How can a small protein grip a surface made mostly of charged and polar side chains? This site on a Clostridium acetyltransferase offers glutamates, lysines and arginines around a little exposed isoleucine, and a binder must compete with water for those charged groups.

Target sequence: MNLRLAKEKDLNFIIEMITIVKKHMIENDNDQWDEEYPDMETLRRDIINEDLYTIIEENDCMAIIAINKDQAPEYKNVQWKLDDKSPLVVHRLAVNPKFQGKGVAKTIMSFVDEKAKEQNCKSIRLDTYSKNKVAINLYERLGYSIVGEVYFRGKELPFKCFEKIVENFVC

Starting minibinder, 68 residues: MSLREVYDYYYDRVMSSDDPEVIREALRELYELIYYEYGYDPNKSFLYSFSLEELKRLFRRLKEDFLD

Predicted structure:
């Protein structure tokens, strides 16, 4: 399993996987994502900005993640435990349901930890919708702490904000 | 014309232009050839939501991803 930067030619495989993920989420009472988001334009922007990583094996997209320094404006109202001016931010993590239970998400989040260390980030920040119980459980098991809530895009429930302090800065 | 020949034909115009429509013209032709060659038919409406810098970045990215 090798995580690499996504290319434009990967986009069809990625969109096919995202379609499957969206259906799976809706079937599990999670409407975080919809027909309008994430869309091909969003993912193409991630690709040209070199933010999007993927695992593709035998023409199947197993997973994606977007990683950058972009914080939603709402993040400035969150009481982050660490005053980090340049945290690493996780967006659009998706794992193909066909490959669930194989440690894919854990492998991806270990790559995020390594990226944070390489870039001398003190912390990693992300958010996920309150209905996304799978993601919430994942982040808690990986050492993330819930530090606040924000509201996006007219969604009725809040997004839980998570923070993890990078090991180099835990002492 | 091959994808590379079309790319080379537009290169200098795209890199020296401040007119987004010049870059959009090049990208429309490149995406037509990509569809023909790779069976991909992307919606091109995104070309009108991308900034000049994003369009130029995409032009360079197509070379890296399809030609290099």
């Amino acid at each position: 399993m090798n995580l690499r930067l996504a290319k434009e030619k990967d986009l069809n495989f990625i969109i096919e996987m995202i379609t499957i993920v969206k259906k799976h989420m809706i079937e599990n009472d999670n409407d975080q994502w919809d027909e309008e988001y994430p869309d091909m334009e969003t993912l193409r922007r991630d690709i040209i900005n070199e933010d999007l990583y993927t695992i593709i094996e035998e023409n199947d997209c197993m997973a994606i993640i977007a990683i950058n320094k972009d914080q939603a404006p709402e993040y400035k109202n969150v009481q982050w435990k660490l005053d980090d001016k340049s945290p690493l931010v996780v967006h659009r993590l998706a794992v193909n349901p066909k490959f669930q239970g194989k440690g894919v998400a854990k492998t991806i989040m270990s790559f995020v930890d390594e990226k944070a260390k390489e870039q001398n980030c003190k912390s990693i920040r992300l958010d996920t919708y309150s209905k996304n119980k799978v993601a919430i459980n994942l982040y808690e098991r990986l050492g993330y702490s819930i530090v606040g809530e924000v509201y996006f895009r007219g969604k009725e429930l809040p997004f839980k904000c998570f923070e993890k302090i990078v090991e180099n800065f835990v002492c | 014309m091959s994808l590379r020949e079309v790319y080379d034909y537009y290169y200098d115009r795209v890199m020296s232009s401040d007119d987004p429509e010049v870059i959009r013209e090049a990208l429309r032709e490149l995406y037509e050839l990509i569809y023909y060659e790779y069976g991909y038919d992307p919606n091109k409406s995104f070309l009108y939501s991308f900034s000049l810098e994003e369009l130029k970045r995409l032009f360079r990215r197509l070379k890296e991803d399809f030609l290099d």

Every structure here, and every verdict on binding, comes from computation and has not been measured. The binder starts out meeting the target mainly through helices 3 and 4 and nearby loops. Each design mutates the reference, the best binder so far, and replaces it only if predicted binding improves.

## Design 1: P42→V

Suppose I can only afford mutations that improve binding. Does P42→V qualify?

Prediction: It qualifies; modelled binding goes up.

The binder's loop proline has no steady contact, while valine just grazes target E8 and R44. Binder F50 also loses its contact with target E41. Valine may fit this edge better, or removing proline may relax the loop. V42 joins the reference.

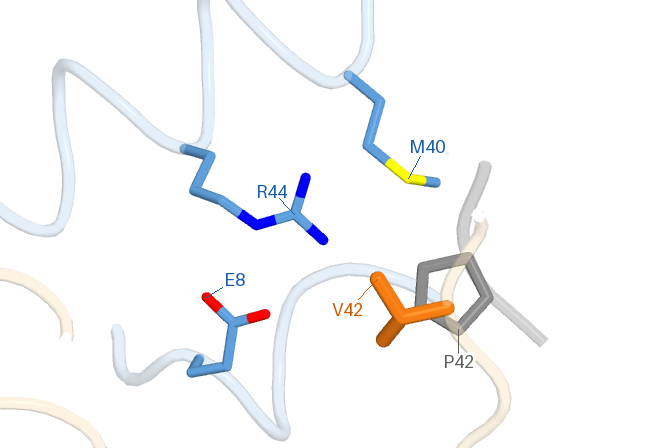
P42→V near target E8, M40 and R44, with the old side chain gray, the new one orange and target residues blue. The close-ups each come from a single predicted structure, whose polar contacts are dashed; the text follows the consensus of the predictions, so the two can differ.

## Design 2: S49→L and F50→E

Is the design with S49→L and F50→E a poorer binder than the reference?

Prediction: Yes, it is expected to be far poorer.

In the reference, S49 of helix 3 hydrogen-bonds through its backbone to target R45, and loop residue F50 lies against target R44, R45 and I48. The mutant cannot be placed reliably. Trading an aromatic ring for a carboxylate plausibly ruins that packing, but leucine may share the blame.

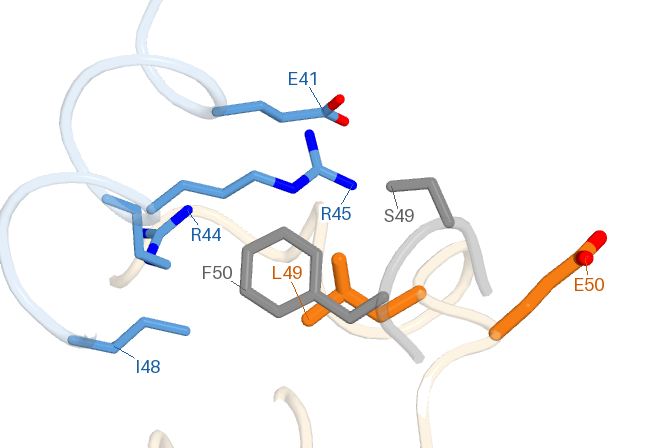
S49→L and F50→E laid onto the reference pose, with target E41, R44, R45 and I48.

## Design 3: L62→T

Is the L62→T design a stronger binder?

Prediction: No, it is computed to be far weaker.

L62, in binder helix 4, rests against target E8; with threonine, no convincing complex emerges. Threonine is shorter, more polar and less suited to helices, so it may weaken both the contact and the helix.

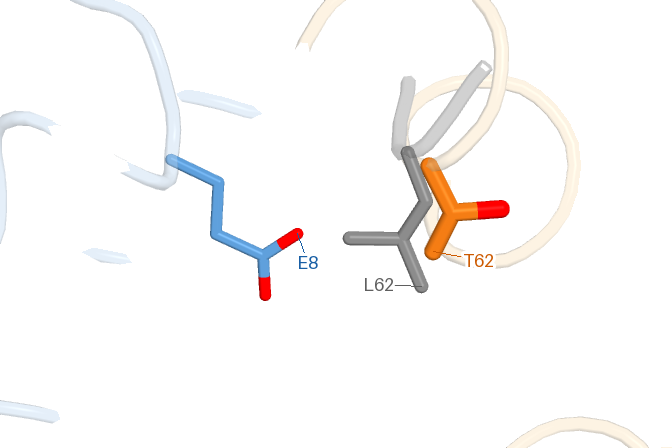
L62→T beside target E8.

## Design 4: R57→V

Would the R57→V design outcompete the reference for the target?

Prediction: No, plausibly it would lose.

Valine keeps this helix 4 position against target I48 but cannot make arginine's hydrogen bond to target N49. Binder R61 gains a bond to the backbone of target I47, apparently too little compensation.

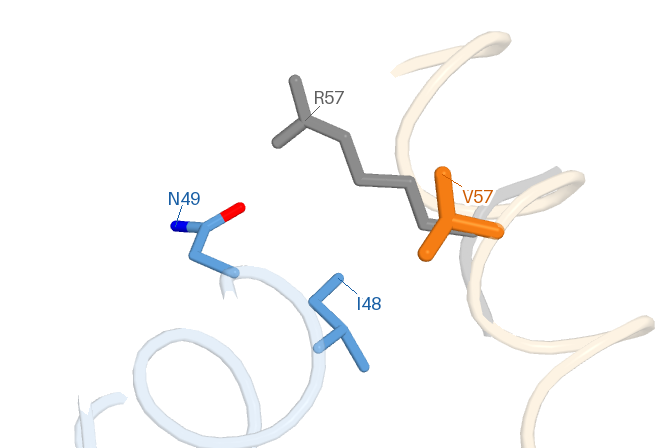
R57→V beside target I48 and N49.

## Design 5: S49→R

Does S49→R compromise recognition of the target?

Prediction: No, predicted recognition improves.

Arginine keeps the backbone hydrogen bond to target R45 and reaches target E41, lying against it and forming a salt bridge. Binder F50 regains its contact with that glutamate too. Length and positive charge seem to suit this spot, and R49 is carried forward.

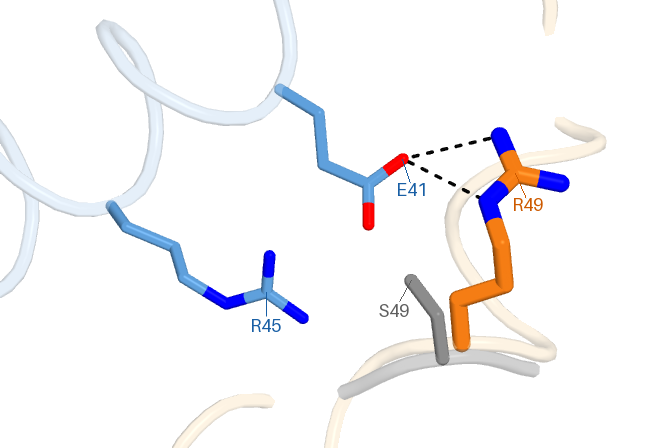
S49→R with target E41 and R45.

## Design 6: R49→Y and F66→K

My budget covers only improved binders. Does R49→Y with F66→K qualify?

Prediction: It doesn't; computed binding falls steeply.

Tyrosine cannot keep the salt bridge to target E41. In helix 4, lysine replaces a ring that covers target E8 and K9, perhaps repelling the latter. No trustworthy arrangement is found, and either mutation could be responsible.

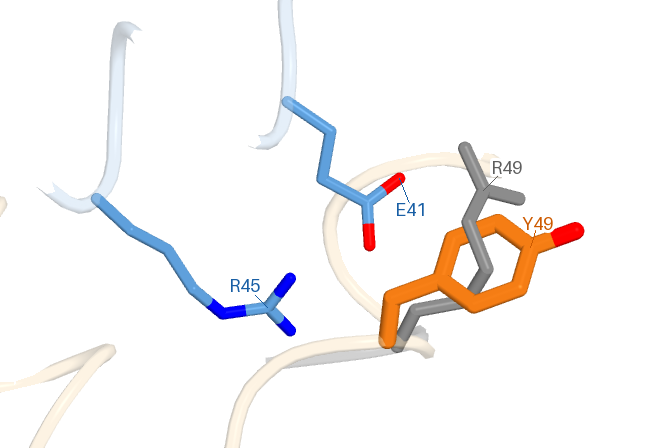
R49→Y laid onto the reference pose, with target E41 and R45.

## Design 7: V42→P

Does V42→P make a poorer binder than the reference?

Prediction: Yes, a poorer one in the model.

Restoring proline removes the light touch on target E8 and R44, although binder R61 gains a hydrogen bond to the backbone of target A6. Valine's advantage thus persists with binder R49 present.

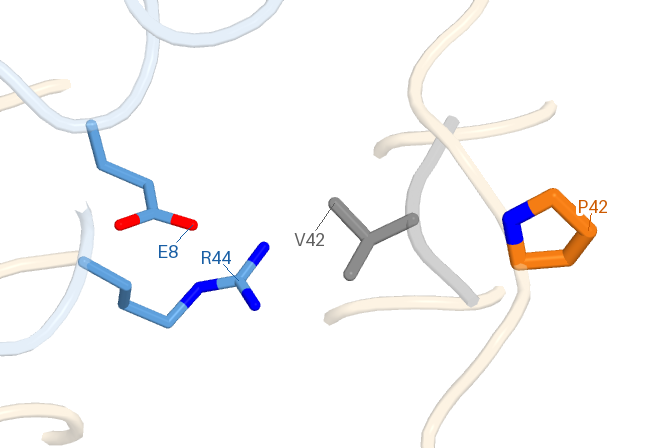
V42→P near target E8 and R44.

## Design 8: R13→E

Is the R13→E design a stronger binder?

Prediction: No, it is expected to bind about as well.

Neither side chain at this helix 1 position steadily touches the target, which probably explains why reversing the charge matters so little. Binder R61 again bonds to the backbone of target A6, without evident benefit. The reference keeps R13.

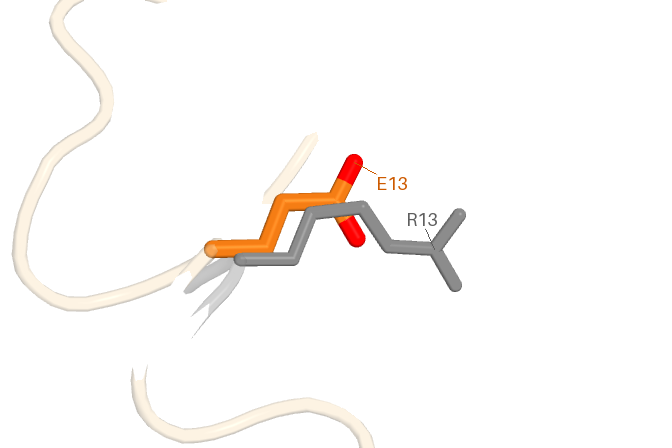
R13→E, with no target residue close enough to draw.

## Design 9: F50→K and F66→Y

Would the design with F50→K and F66→Y outcompete the reference?

Prediction: No, plausibly it would lose by a wide margin.

Lysine removes the ring lying across target E41, R44, R45 and I48, and would bring positive charge near those arginines. Tyrosine adds only a hydroxyl near target E8 and K9. Chemistry makes lysine the likelier culprit, but the mutations come together and the binding geometry is uncertain.

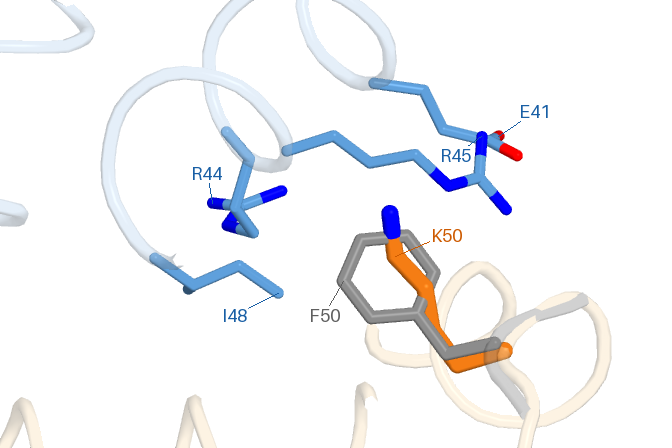
F50→K laid onto the reference pose, with target E41, R44, R45 and I48.

## Design 10: E53→D

Does E53→D compromise recognition of the target?

Prediction: No, modelled recognition is essentially unaffected.

This helix 4 side chain shortens but keeps its charge, and neither version makes a lasting target contact. The reference keeps E53.

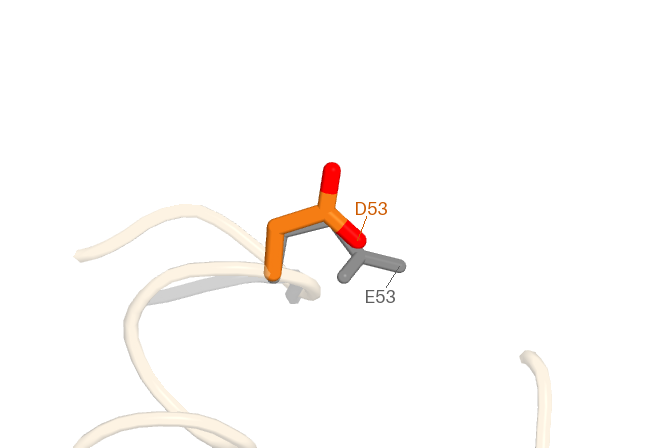
E53→D, with no target residue near enough to show.

## Design 11: R61→I

If I pay only for better binding, does R61→I qualify?

Prediction: It doesn't; predicted binding is flat.

Binder R61, in helix 4, leans on target I47 and I48 and forms a salt bridge with target E50. Isoleucine retains only the I48 contact. Perhaps nonpolar packing offsets the loss, or the bridge is worth little in water. R61 stays.

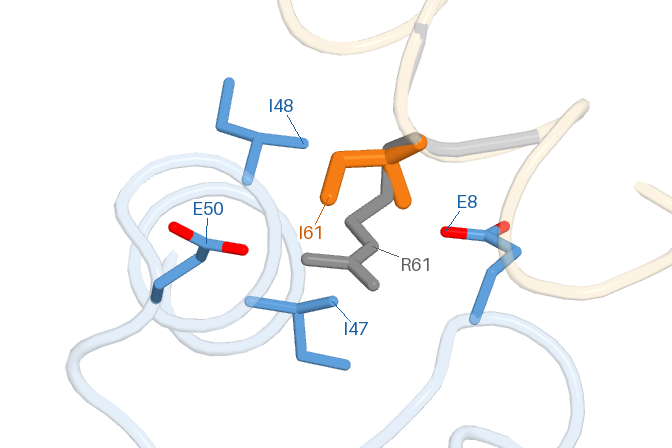
R61→I with target E8, I47, I48 and E50.

## Design 12: V42→W

Is the V42→W design a poorer binder than the reference?

Prediction: Yes, it is computed to be poorer.

Despite its size, tryptophan finds no stable contact. Binder Y40 loses its hydrogen bond to the backbone of target E8, and binder R61 leaves target I48 while bonding to the backbone of target A6. The bulk may be displacing the loop.

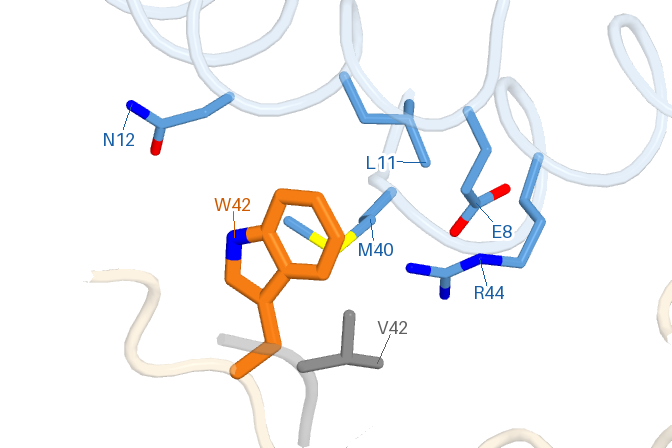
V42→W near target E8, L11, N12, M40 and R44.

## Design 13: D65→E

Does D65→E give a stronger binder?

Prediction: No, a weaker one is expected.

In helix 4, aspartate sits against target K7 and E8 and hydrogen-bonds to the E8 backbone. Glutamate keeps these and adds packing and a bond to the backbone of target K9, while binder R61 loses touch with target I47. The contacts do not readily explain the decline.

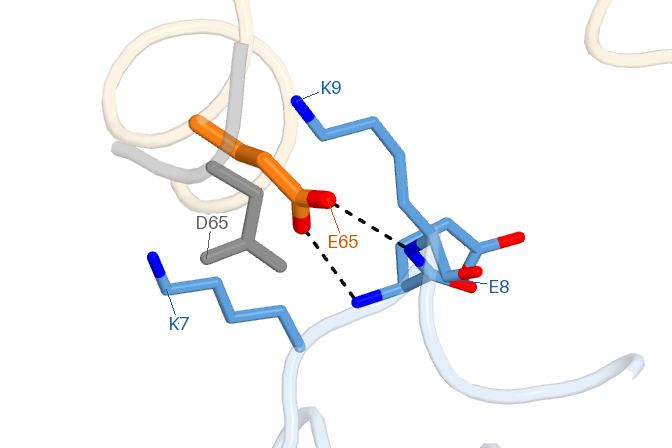
D65→E with target K7, E8 and K9.

## Design 14: V42→M and R61→I

Would the design with V42→M and R61→I beat the reference to the target?

Prediction: No, plausibly it would lose badly.

Methionine makes no steady contact, isoleucine touches only target I48, and binder Y40 loses packing and a hydrogen bond with target E8. Since R61→I alone is neutral, suspicion falls on methionine disturbing the loop, or on the combination.

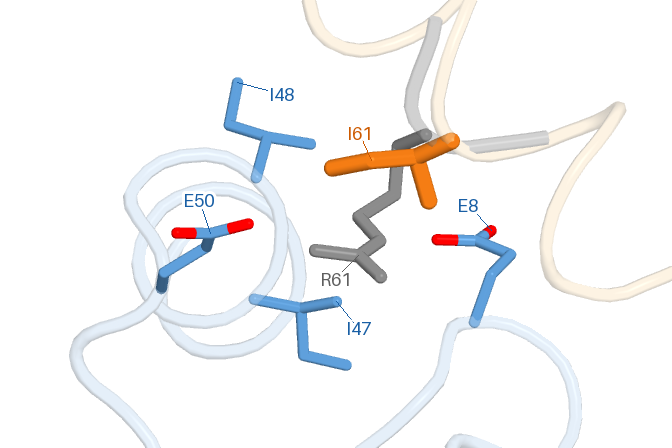
R61→I in the double mutant, with target E8, I47, I48 and E50.

## Design 15: D41→K and E64→R

Do D41→K and E64→R compromise recognition of the target?

Prediction: No, computed recognition improves.

Binder E64, in helix 4, holds a negative charge near target E50. Arginine turns that mismatch into a salt bridge and hydrogen-bonds to the backbone of target A6. Binder R61 shifts from target I47 to lie against target E50 and bond to the backbone of target I48. Loop position 41 of the binder has no steady contact either way, so arginine is the likelier contributor, though it is not tested alone. Both mutations join the reference.

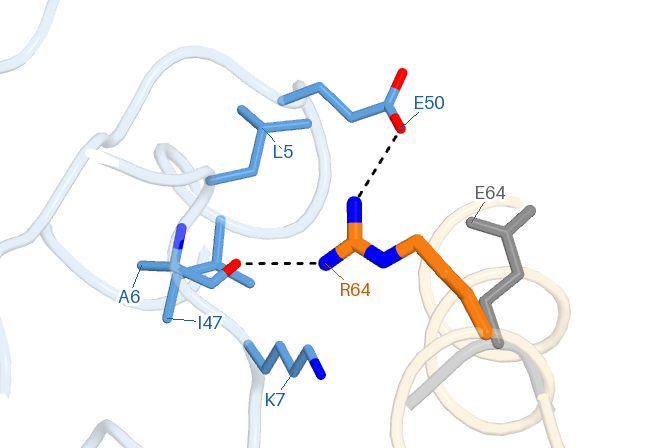
E64→R with target L5, A6, K7, I47 and E50.

## Design 16: Y40→F

I fund only gains in binding. Does Y40→F qualify?

Prediction: It doesn't; modelled binding drops sharply.

The binder's loop tyrosine hydrogen-bonds to both the side chain and backbone of target E8, and nestles against target E8, K9 and N12. Phenylalanine keeps only the E8 packing. The hydroxyl appears to anchor the whole ring.

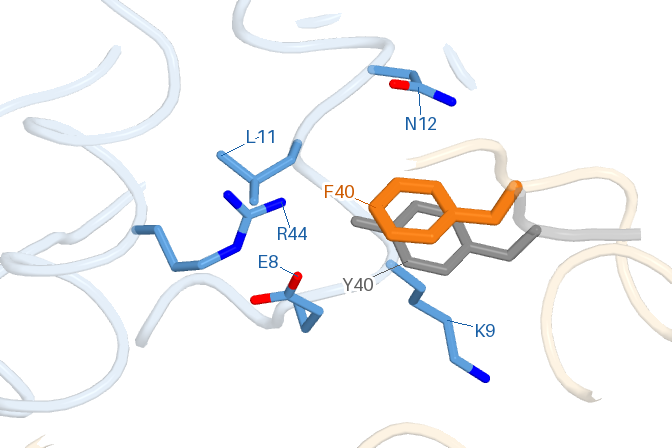
Y40→F with target E8, K9, L11, N12 and R44.

## What the target asks for

The best design carries D41→K, P42→V, S49→R and E64→R. It is predicted to bind far better than the start, with a confidently modelled interface.

Final sequence: MSLREVYDYYYDRVMSSDDPEVIREALRELYELIYYEYGYKVNKSFLYRFSLEELKRLFRRLKRDFLD

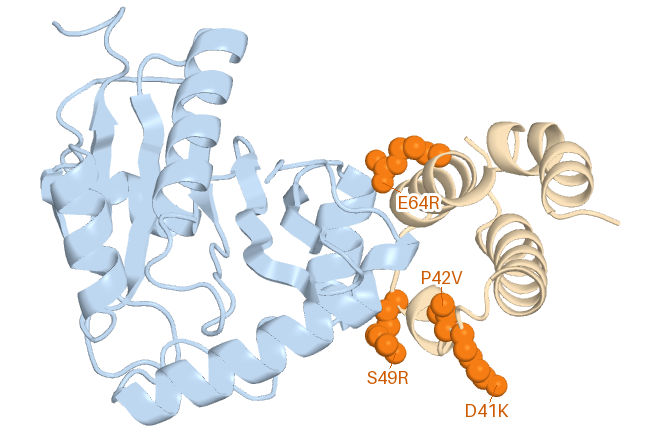
The final complex, with the target pale blue, the binder pale orange and side chains that differ from the start as orange spheres.

Around target E8, the predictions favor a binder with hydrogen-bonding tyrosine at 40, leucine at 62 and the shorter acid, aspartate, at 65. At binder position 42, compact valine does better than proline, tryptophan or, apparently, methionine. They also favor binder arginines at 49 for target E41, at 57 for target N49, and probably at 64 for target E50. Binder F50, over target R44, R45 and I48, and binder F66, over target E8 and K9, look worth keeping, though both are changed only in double mutants.

Binder positions 13, 53 and 61 tolerate the single mutations tried. The predictions argue against facing like charges, replacing packing side chains with polar ones, and disturbing the hold of binder Y40 on target E8.